The target is an HTH hxlR-type domain-containing protein from Actinomycetota.

Target sequence: MTSPHAFPLAELPGRPCPIAAALEIVGERWALLVIREIALGATHFTDIVRGTGAPRDRIAARLKALENADVVTRSQYQSAPPRYEYRLTASGEALIPVLDALLAWGKAHAVALDDPDRQRRYPSMTKSKDKR

Starting minibinder: MKTEKQKFAALVKALAIFKLEKGYLSKETFREELGEDLGLSEDTEITPESVREMDFEGLSDAALAEIYDFLSYFDLDDDEYAEVYEIAEELLQ

Folding the sequences together gives this model.
């Protein structure tokens, strides 16, 4: 079953590559960090802004793009004024192992060895398949 | 007497003006997300004052709804929405 936002690889620049198609969706600055915050339990816009440290308008633009790609969905919980909650779709949840890999890589290669937060863990984001 | 479209266009315009004034929305993001629908030229100045002069009522219903949808991703608190409604009322005078 094809994704509703499938790219014809020939229309993307460079060699035909599913990584390039993925980056069209999650390759903008802040996009993976928005997904991280929702995976960590953020549901409201202000929580996502606070957790990413990004400008509000960039977060709004990222949420719009991620919703259009069916990575994030929103639902209205108040009508006057309108207020929304955000969730990952099944497609968005499939990106959690990608975030886990980036975390491991960042710990090993991008963070100073003596940083007091280098080993900080966020268990609510890690998908656990560790059944006894 | 104002139509429902005129009221909605005023609300959408007020949201954009308020967010520009607060610095929640940059002129660059305004151009990226609203500029094509509003028919902005590359040299159009984008400020809270210039937006007051833009023709949101002349937009198609679909274009106005798309702009509202983008602006709806931002949360504002109750006091901030009250300011938006005050701006919208001024625009409808």
């Amino acid at each position: 079953m094809t994704s509703p936002h499938a790219f014809p690889l020939a229309e993307l620049p460079g060699r035909p590559c599913p990584i390039a198609a993925a980056l069209e969706i999650v390759g903008e600055r802040w996009a993976l960090l928005v997904i991280r915050e929702i995976a960590l339990g953020a549901t409201h816009f202000t929580d996502i802004v606070r957790g990413t440290g990004a400008p509000r308008d960039r977060i709004a633009a990222r949420l719009k793009a991620l919703e259009n790609a069916d990575v994030v969905t929103r639902s209205q919980y108040q009508s006057a004024p309108p207020r929304y909650e955000y969730r990952l779709t099944a497609s968005g949840e499939a990106l959690i192992p990608v975030l886990d890999a980036l975390l491991a890589w960042g710990k090993a290669h991008a963070v100073a060895l003596d940083d007091p937060d280098r080993q900080r863990r966020y268990p609510s984001m890690t998908k656990s398949k560790d059944k006894r | 007497m104002k139509t429902e479209k005129q009221k909605f266009a005023a609300l959408v315009k007020a949201l954009a003006i308020f967010k520009l004034e607060k610095g929640y929305l940059s002129k660059e993001t305004f151009r990226e997300e609203l500029g094509e629908d509003l028919g902005l030229s590359e040299d159009t100045e984008i400020t809270p004052e210039s937006v007051r002069e833009m023709d949101f009522e002349g937009l198609s219903d679909a274009a106005l709804a798309e702009i509202y949808d983008f602006l709806s991703y931002f949360d504002l608190d109750d006091d901030e929405y009250a300011e938006v409604y005050e701006i919208a009322e001024e625009l409808l005078q």

All structures here are predicted, and the binding outcomes are computed from them rather than measured.

## Step 1: Positions 73 and 75

What does Y73->E/D75->F do to the starting binder?

Result: Predicted affinity is far lower, and the starting design remains the current lead. Binder Y73, in helix 4, rests against target A60, L63, K64, R74 and Y86 and hydrogen-bonds to E67, while binder D75 meets target F45. The variant has no reliable placement. Losing the aromatic ring is a plausible cause, but either mutation could be responsible.

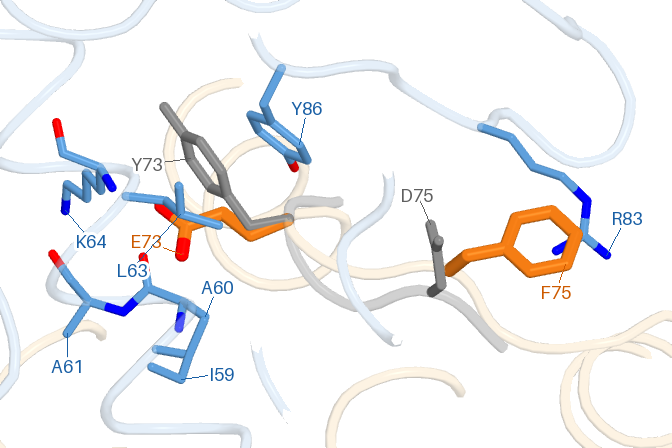
Y73->E/D75->F laid onto the earlier pose, with old side chains gray, new ones orange and target residues, including A60, K64 and Y86, blue. Each close-up shows one of several predicted models, with close polar atoms joined by dashes; only those that persist from model to model count as bonds in the text.

## Step 2: Position 75

How does the binder fare with just D75->M?

Result: The mutation is predicted to be severely damaging and is dropped. Methionine might seem a natural partner for target F45, which the loop aspartate touches, yet the binding mode becomes uncertain. That contact alone does not explain the loss.

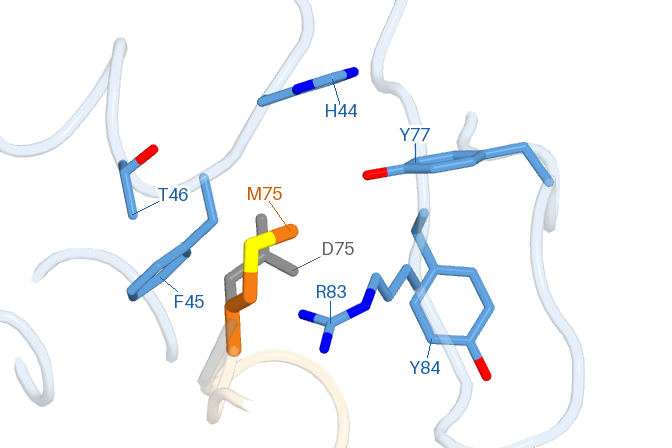
D75->M near target H44, F45, T46 and R83.

## Step 3: Positions 25 and 32

What follows when L25->F/E32->D enlarges a binder loop residue and shortens an acid in helix 2?

Result: The variant is predicted to bind more weakly and is set aside. Phenylalanine only grazes target D57, as leucine does. Binder E32 forms a salt bridge with target R58 that the shorter aspartate loses, which may contribute to the decline.

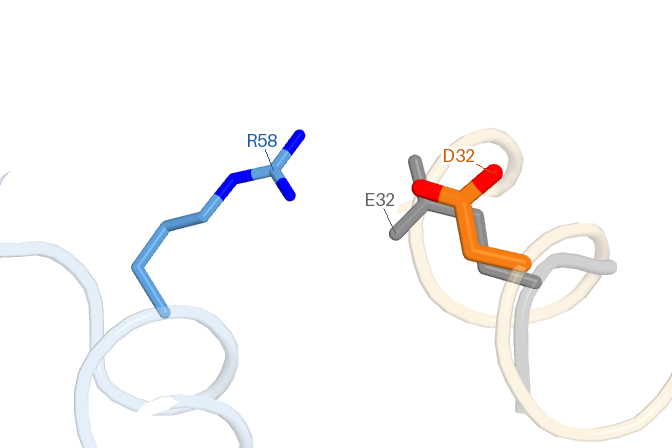
E32->D beside target R58.

## Step 4: Positions 68 and 74

How does trimming two binder aromatics with Y68->F/F74->A affect the complex?

Result: This pair is predicted to destabilize the complex greatly, so the current lead stands. Binder Y68 hardly reaches target P82, but loop residue F74 lies against target F45, R56, D57 and A60. No dependable pose emerges, perhaps because alanine leaves that patch uncovered.

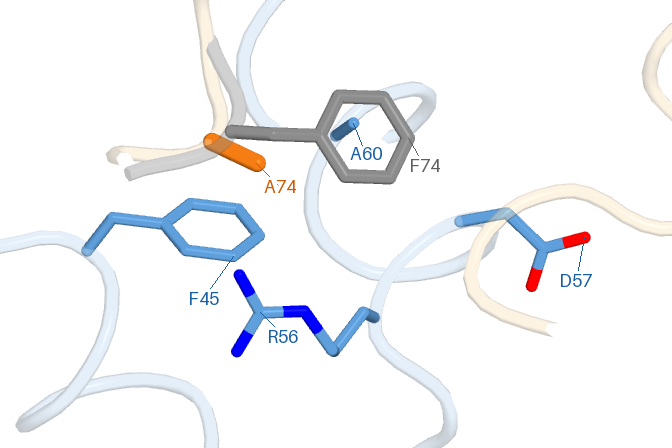
F74->A with target F45, R56, D57 and A60.

## Step 5: Positions 29 and 74

What happens when the binder takes two isoleucines, T29->I/F74->I?

Result: The change is computed to be favorable, and this variant becomes the current lead. In helix 2, I29 trades threonine's hydrogen bonds to target D57 and R58 for packing against both. I74 keeps the same target neighbors as phenylalanine, while binder E32 loses its salt bridge to target R58. Better nonpolar fit may outweigh the lost polar contacts, though neither mutation is tested alone.

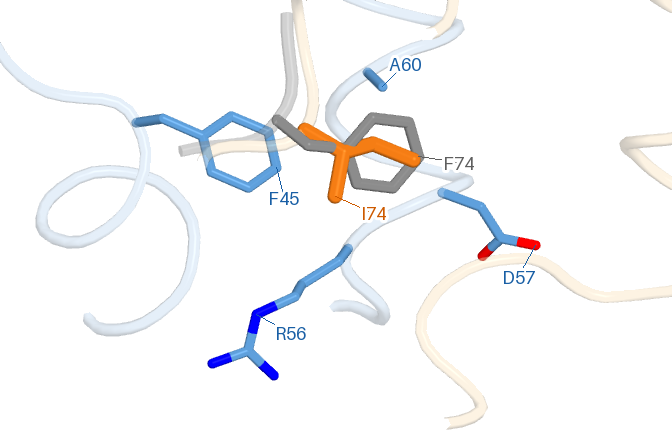
F74->I amid target F45, R56, D57 and A60.

## Step 6: Positions 73 and 77

Where does Y73->K/D77->H take the current lead?

Result: Predicted affinity falls steeply, and neither mutation is kept. Binder D77 only brushes target R83, whereas Y73 has broad contacts, including its hydrogen bond to target E67. Lysine could in principle pair with that acid, but probably cannot replace the ring's flat packing surface. The variant's position on the target is unresolved.

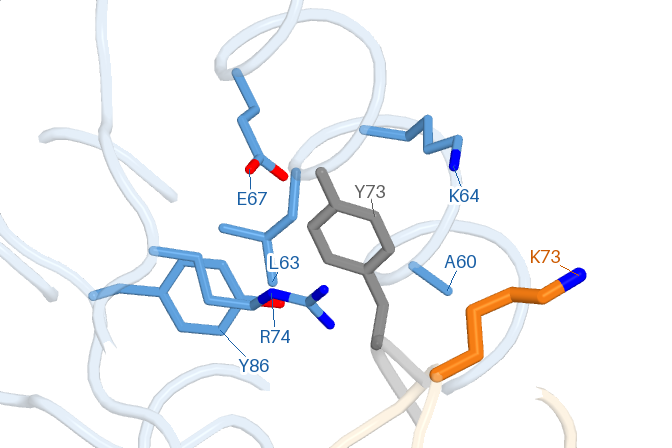
Y73->K among target A60, L63, K64, E67, R74 and Y86.

## Step 7: Position 25

Does a smaller side chain in the binder's loop, L25->V, make a difference?

Result: The variant is predicted to bind more tightly and takes over as the current lead. Valine packs against target D57, which leucine scarcely touches, although binder I74 gives up its own contact there. Branching close to the backbone may help valine seat this loop.

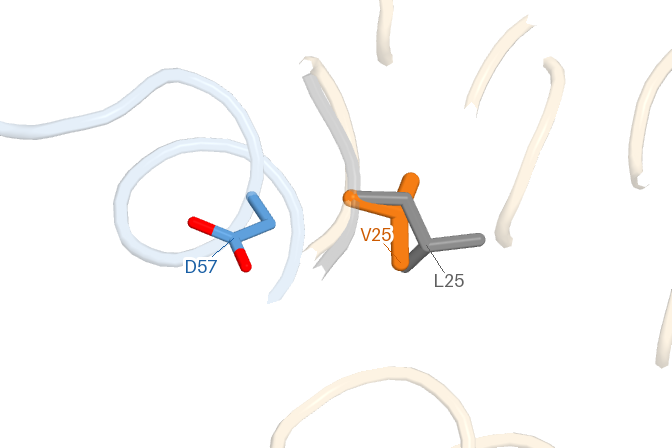
L25->V next to target D57.

## Step 8: Positions 29, 70 and 78

How does the binder respond to I29->K/F70->W/D78->S?

Result: The trio is computed to be highly unfavorable and is discarded. Binder I29 lies on target D57 and R58, F70 covers target A60, A61 and K64, and binder D78 is peripheral. Lysine might repel R58, or tryptophan might crowd the target helix, but without a trustworthy pose both ideas remain guesses.

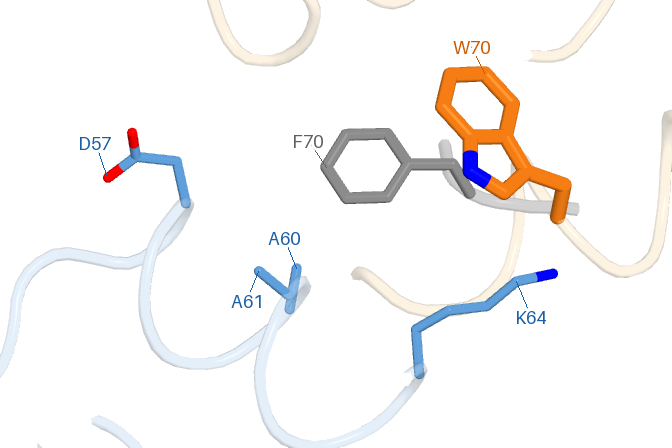
F70->W facing target D57, A60, A61 and K64.

## Step 9: Position 58

What comes of adding a small polar side chain to a binder loop with G58->S?

Result: The mutation is predicted to be tolerated, with essentially no change, and the current lead keeps glycine. Neither residue makes lasting contact with the target, which fits the neutral outcome.

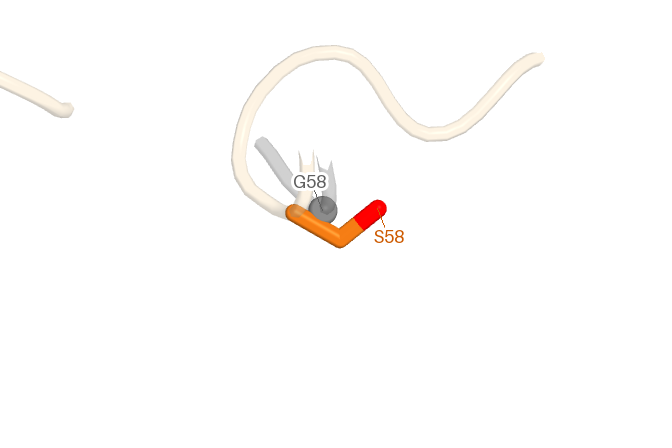
G58->S, with no target residue close enough to draw.

## Step 10: Positions 26, 69 and 74

What is the effect of S26->T/D69->N/I74->F, which returns a ring to binder position 74?

Result: Predicted affinity is lower, so the current lead is unchanged. T26 preserves serine's hydrogen bonds to target D57, and N69 replaces a salt bridge to target R74 with a hydrogen bond. Binder F74 reaches D57 again, and Y73 gains a backbone hydrogen bond to target Y86. The contacts single out no culprit.

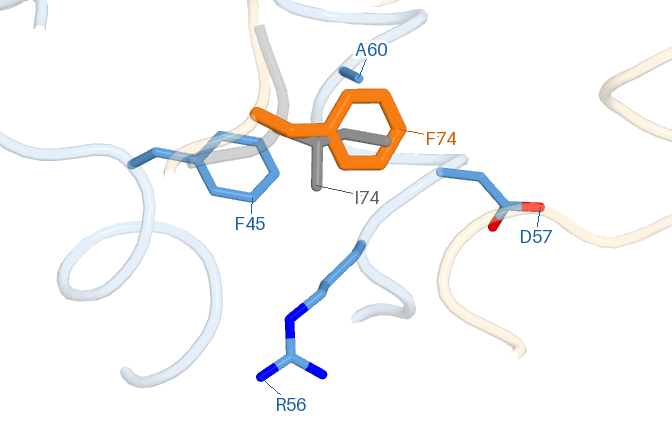
I74->F against target F45, R56, D57 and A60.

## Step 11: Positions 33, 73 and 78

What if the binder's charges are rearranged by E33->Q/Y73->D/D78->H?

Result: The set is predicted to be very damaging and goes no further. Glutamine lacks the charge behind E33's salt bridge to target K64, aspartate lacks Y73's ring, and D78 has little contact to lose. No credible arrangement is found. Every charged replacement of Y73 so far ends this way, suggesting that the tyrosine is an anchor, though it is never changed alone.

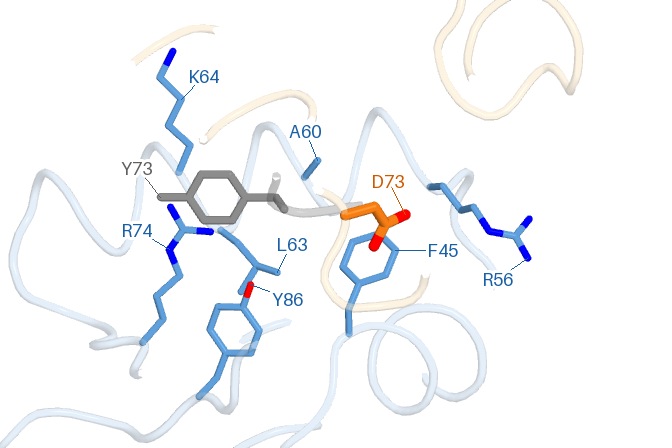
Y73->D laid onto the earlier pose, near target A60, L63, K64, R74 and Y86.

## Step 12: Positions 33 and 81

How do two smaller binder side chains, E33->D/Y81->H, perform?

Result: This variant is predicted to bind much more weakly and is rejected. Binder E33 packs against target A61 and pairs with K64, but aspartate only skims them. In helix 5, Y81 spans target A80, P81 and P82, whereas histidine holds just P81. Binder S72 also loses its hydrogen bond to target R74. Reach may matter at either mutated site.

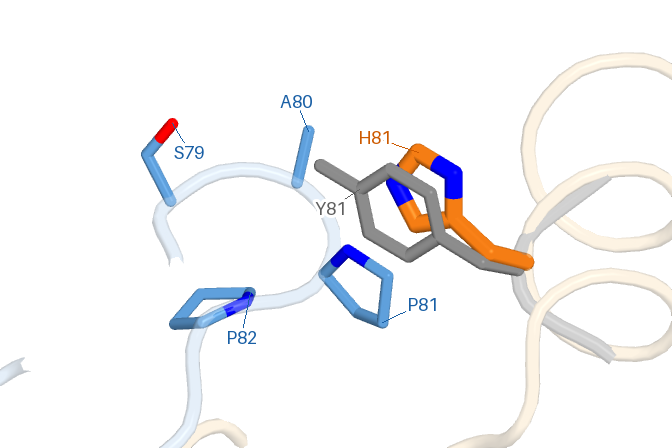
Y81->H alongside target S79, A80, P81 and P82.

## Step 13: Positions 69, 76 and 78

What does making the binder less acidic with D69->N/L76->I/D78->R bring?

Result: The combination is predicted to stabilize the complex, and all three mutations enter the current lead. N69 hydrogen-bonds to target R74 in place of a salt bridge, I76 retains the backbone hydrogen bond to target R83, and R78 makes only glancing contact with target P81. Binder D75 now also packs against R83. A subtle loop adjustment may help, but no single mutation can take the credit.

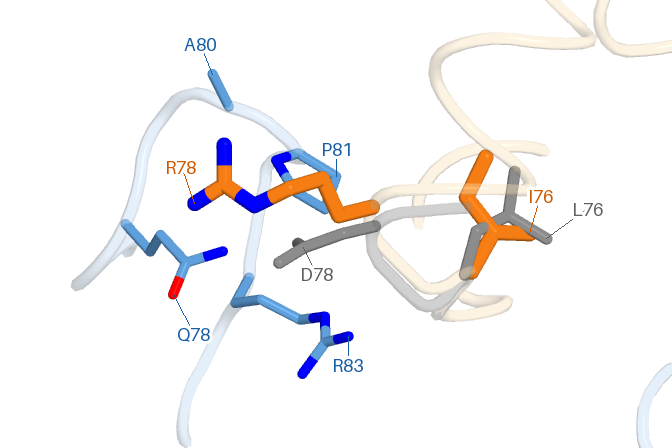
L76->I/D78->R near target Q78, A80, P81 and R83.

## Step 14: Position 25 again

How does the binder's loop take to a proline, V25->P?

Result: The mutation is computed to be strongly unfavorable, so valine stays. Proline still contacts target D57, but neighboring binder Y24 loses its backbone-to-backbone hydrogen bond with that residue, and binder D75 leaves target F45. New contacts with target K64, R74 and Y84 do not compensate. Proline's constrained backbone may distort the loop and shift the binder.

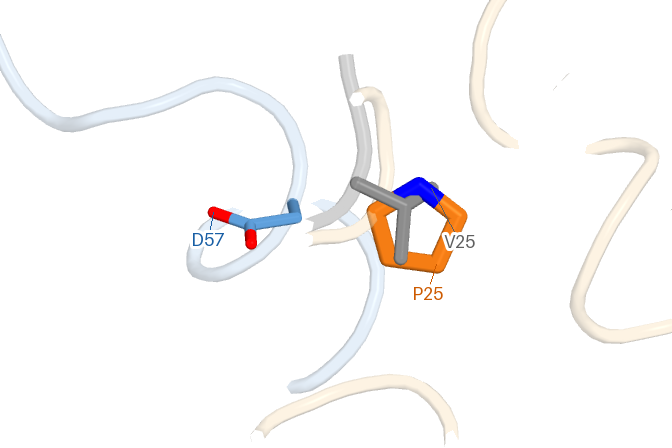
V25->P beside target D57.

## Step 15: Positions 68, 74 and 78

What happens with Y68->M/I74->F/R78->D, which restores two of the binder's starting residues?

Result: Predicted affinity is much lower, and the current lead holds. M68 loses tyrosine's faint touch on target P82, and binder D75 no longer packs against target R83. Meanwhile, binder D78 forms a salt bridge with R83, F74 reaches target D57, and Y73 adds a backbone hydrogen bond to target Y86. The contacts do not readily explain so large a drop.

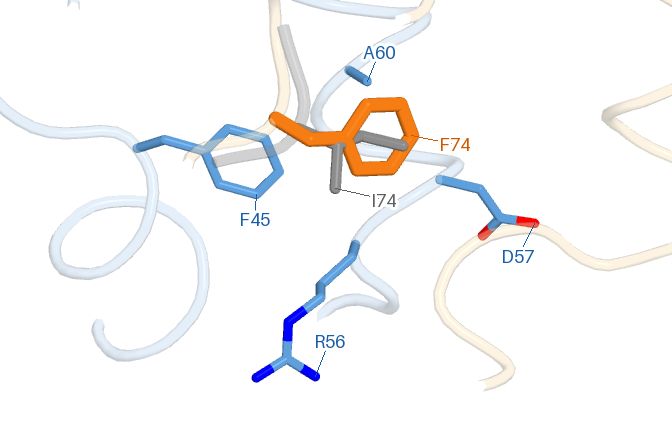
I74->F surrounded by target F45, R56, D57 and A60.

## Step 16: Positions 25, 73 and 75

How does a binder carrying V25->H/Y73->E/D75->S compare with the current lead?

Result: It is predicted to bind far more weakly and is not retained. The mutations replace V25 against target D57, Y73 in its broad site, and D75 against target F45 and R83. The variant cannot be placed with confidence, and any of the three could contribute.

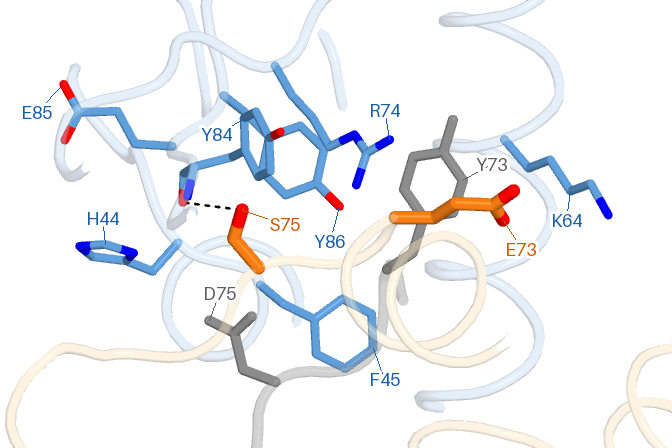
Y73->E/D75->S with target residues including F45, K64, R74 and Y86.

## Step 17: Position 72

What does a nonpolar side chain in the binder's helix 4, S72->I, do?

Result: The mutation is predicted to destabilize the complex, and serine is kept. Isoleucine exchanges the hydrogen bond to target R74 for packing against target P82 and Y84, while binder F70 loses contact with target K64. The added bulk may nudge the helix out of its preferred position.

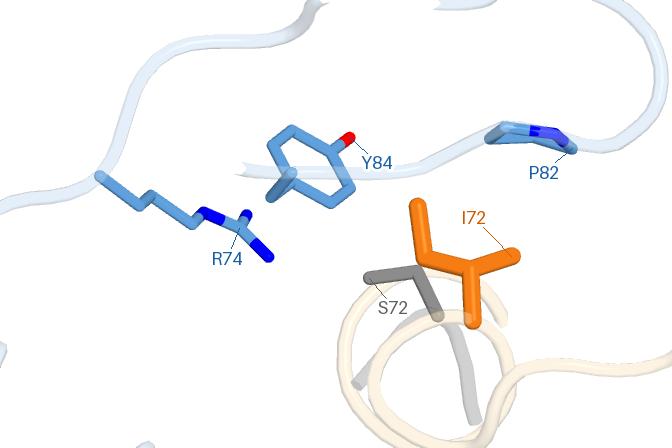
S72->I near target R74, P82 and Y84.

## The final design and its lessons

The best design overall comes from step 13 and carries L25->V/T29->I/D69->N/F74->I/L76->I/D78->R. Its predicted affinity is far higher than that of the start, and its interface is modelled with confidence.

Final minibinder: MKTEKQKFAALVKALAIFKLEKGYVSKEIFREELGEDLGLSEDTEITPESVREMDFEGLSDAALAEIYNFLSYIDIDRDEYAEVYEIAEELLQ

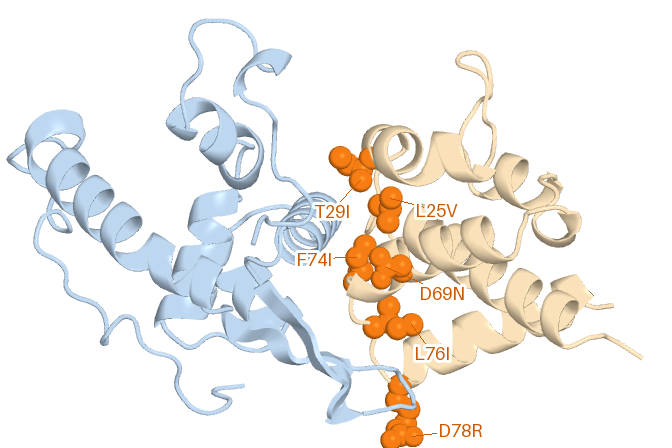
The whole final complex, with the target pale blue, the binder pale orange and side chains that differ from the start as orange spheres.

The predictions favor a binder that covers the target surface around A60 and K64 with aromatic F70 and Y73, the tyrosine also hydrogen-bonding to target E67. Beside them, the favored designs place isoleucine at 74 and aspartate at 75 against target F45. Around target D57, they use binder Y24 and S26 for hydrogen bonds and branched, nonpolar V25 and I29 for packing. They also keep a long acid at 33 for target K64, small polar residues at 69 and 72 for target R74, a backbone hydrogen bond from 76 to target R83, and tyrosine at 81 over the target's prolines.

Single mutations argue against proline at binder position 25, isoleucine at 72 and methionine at 75. With less certainty, because the mutations come in groups, the predictions also disfavor charge at 73, alanine or a return to phenylalanine at 74, and shorter side chains at 33 and 81.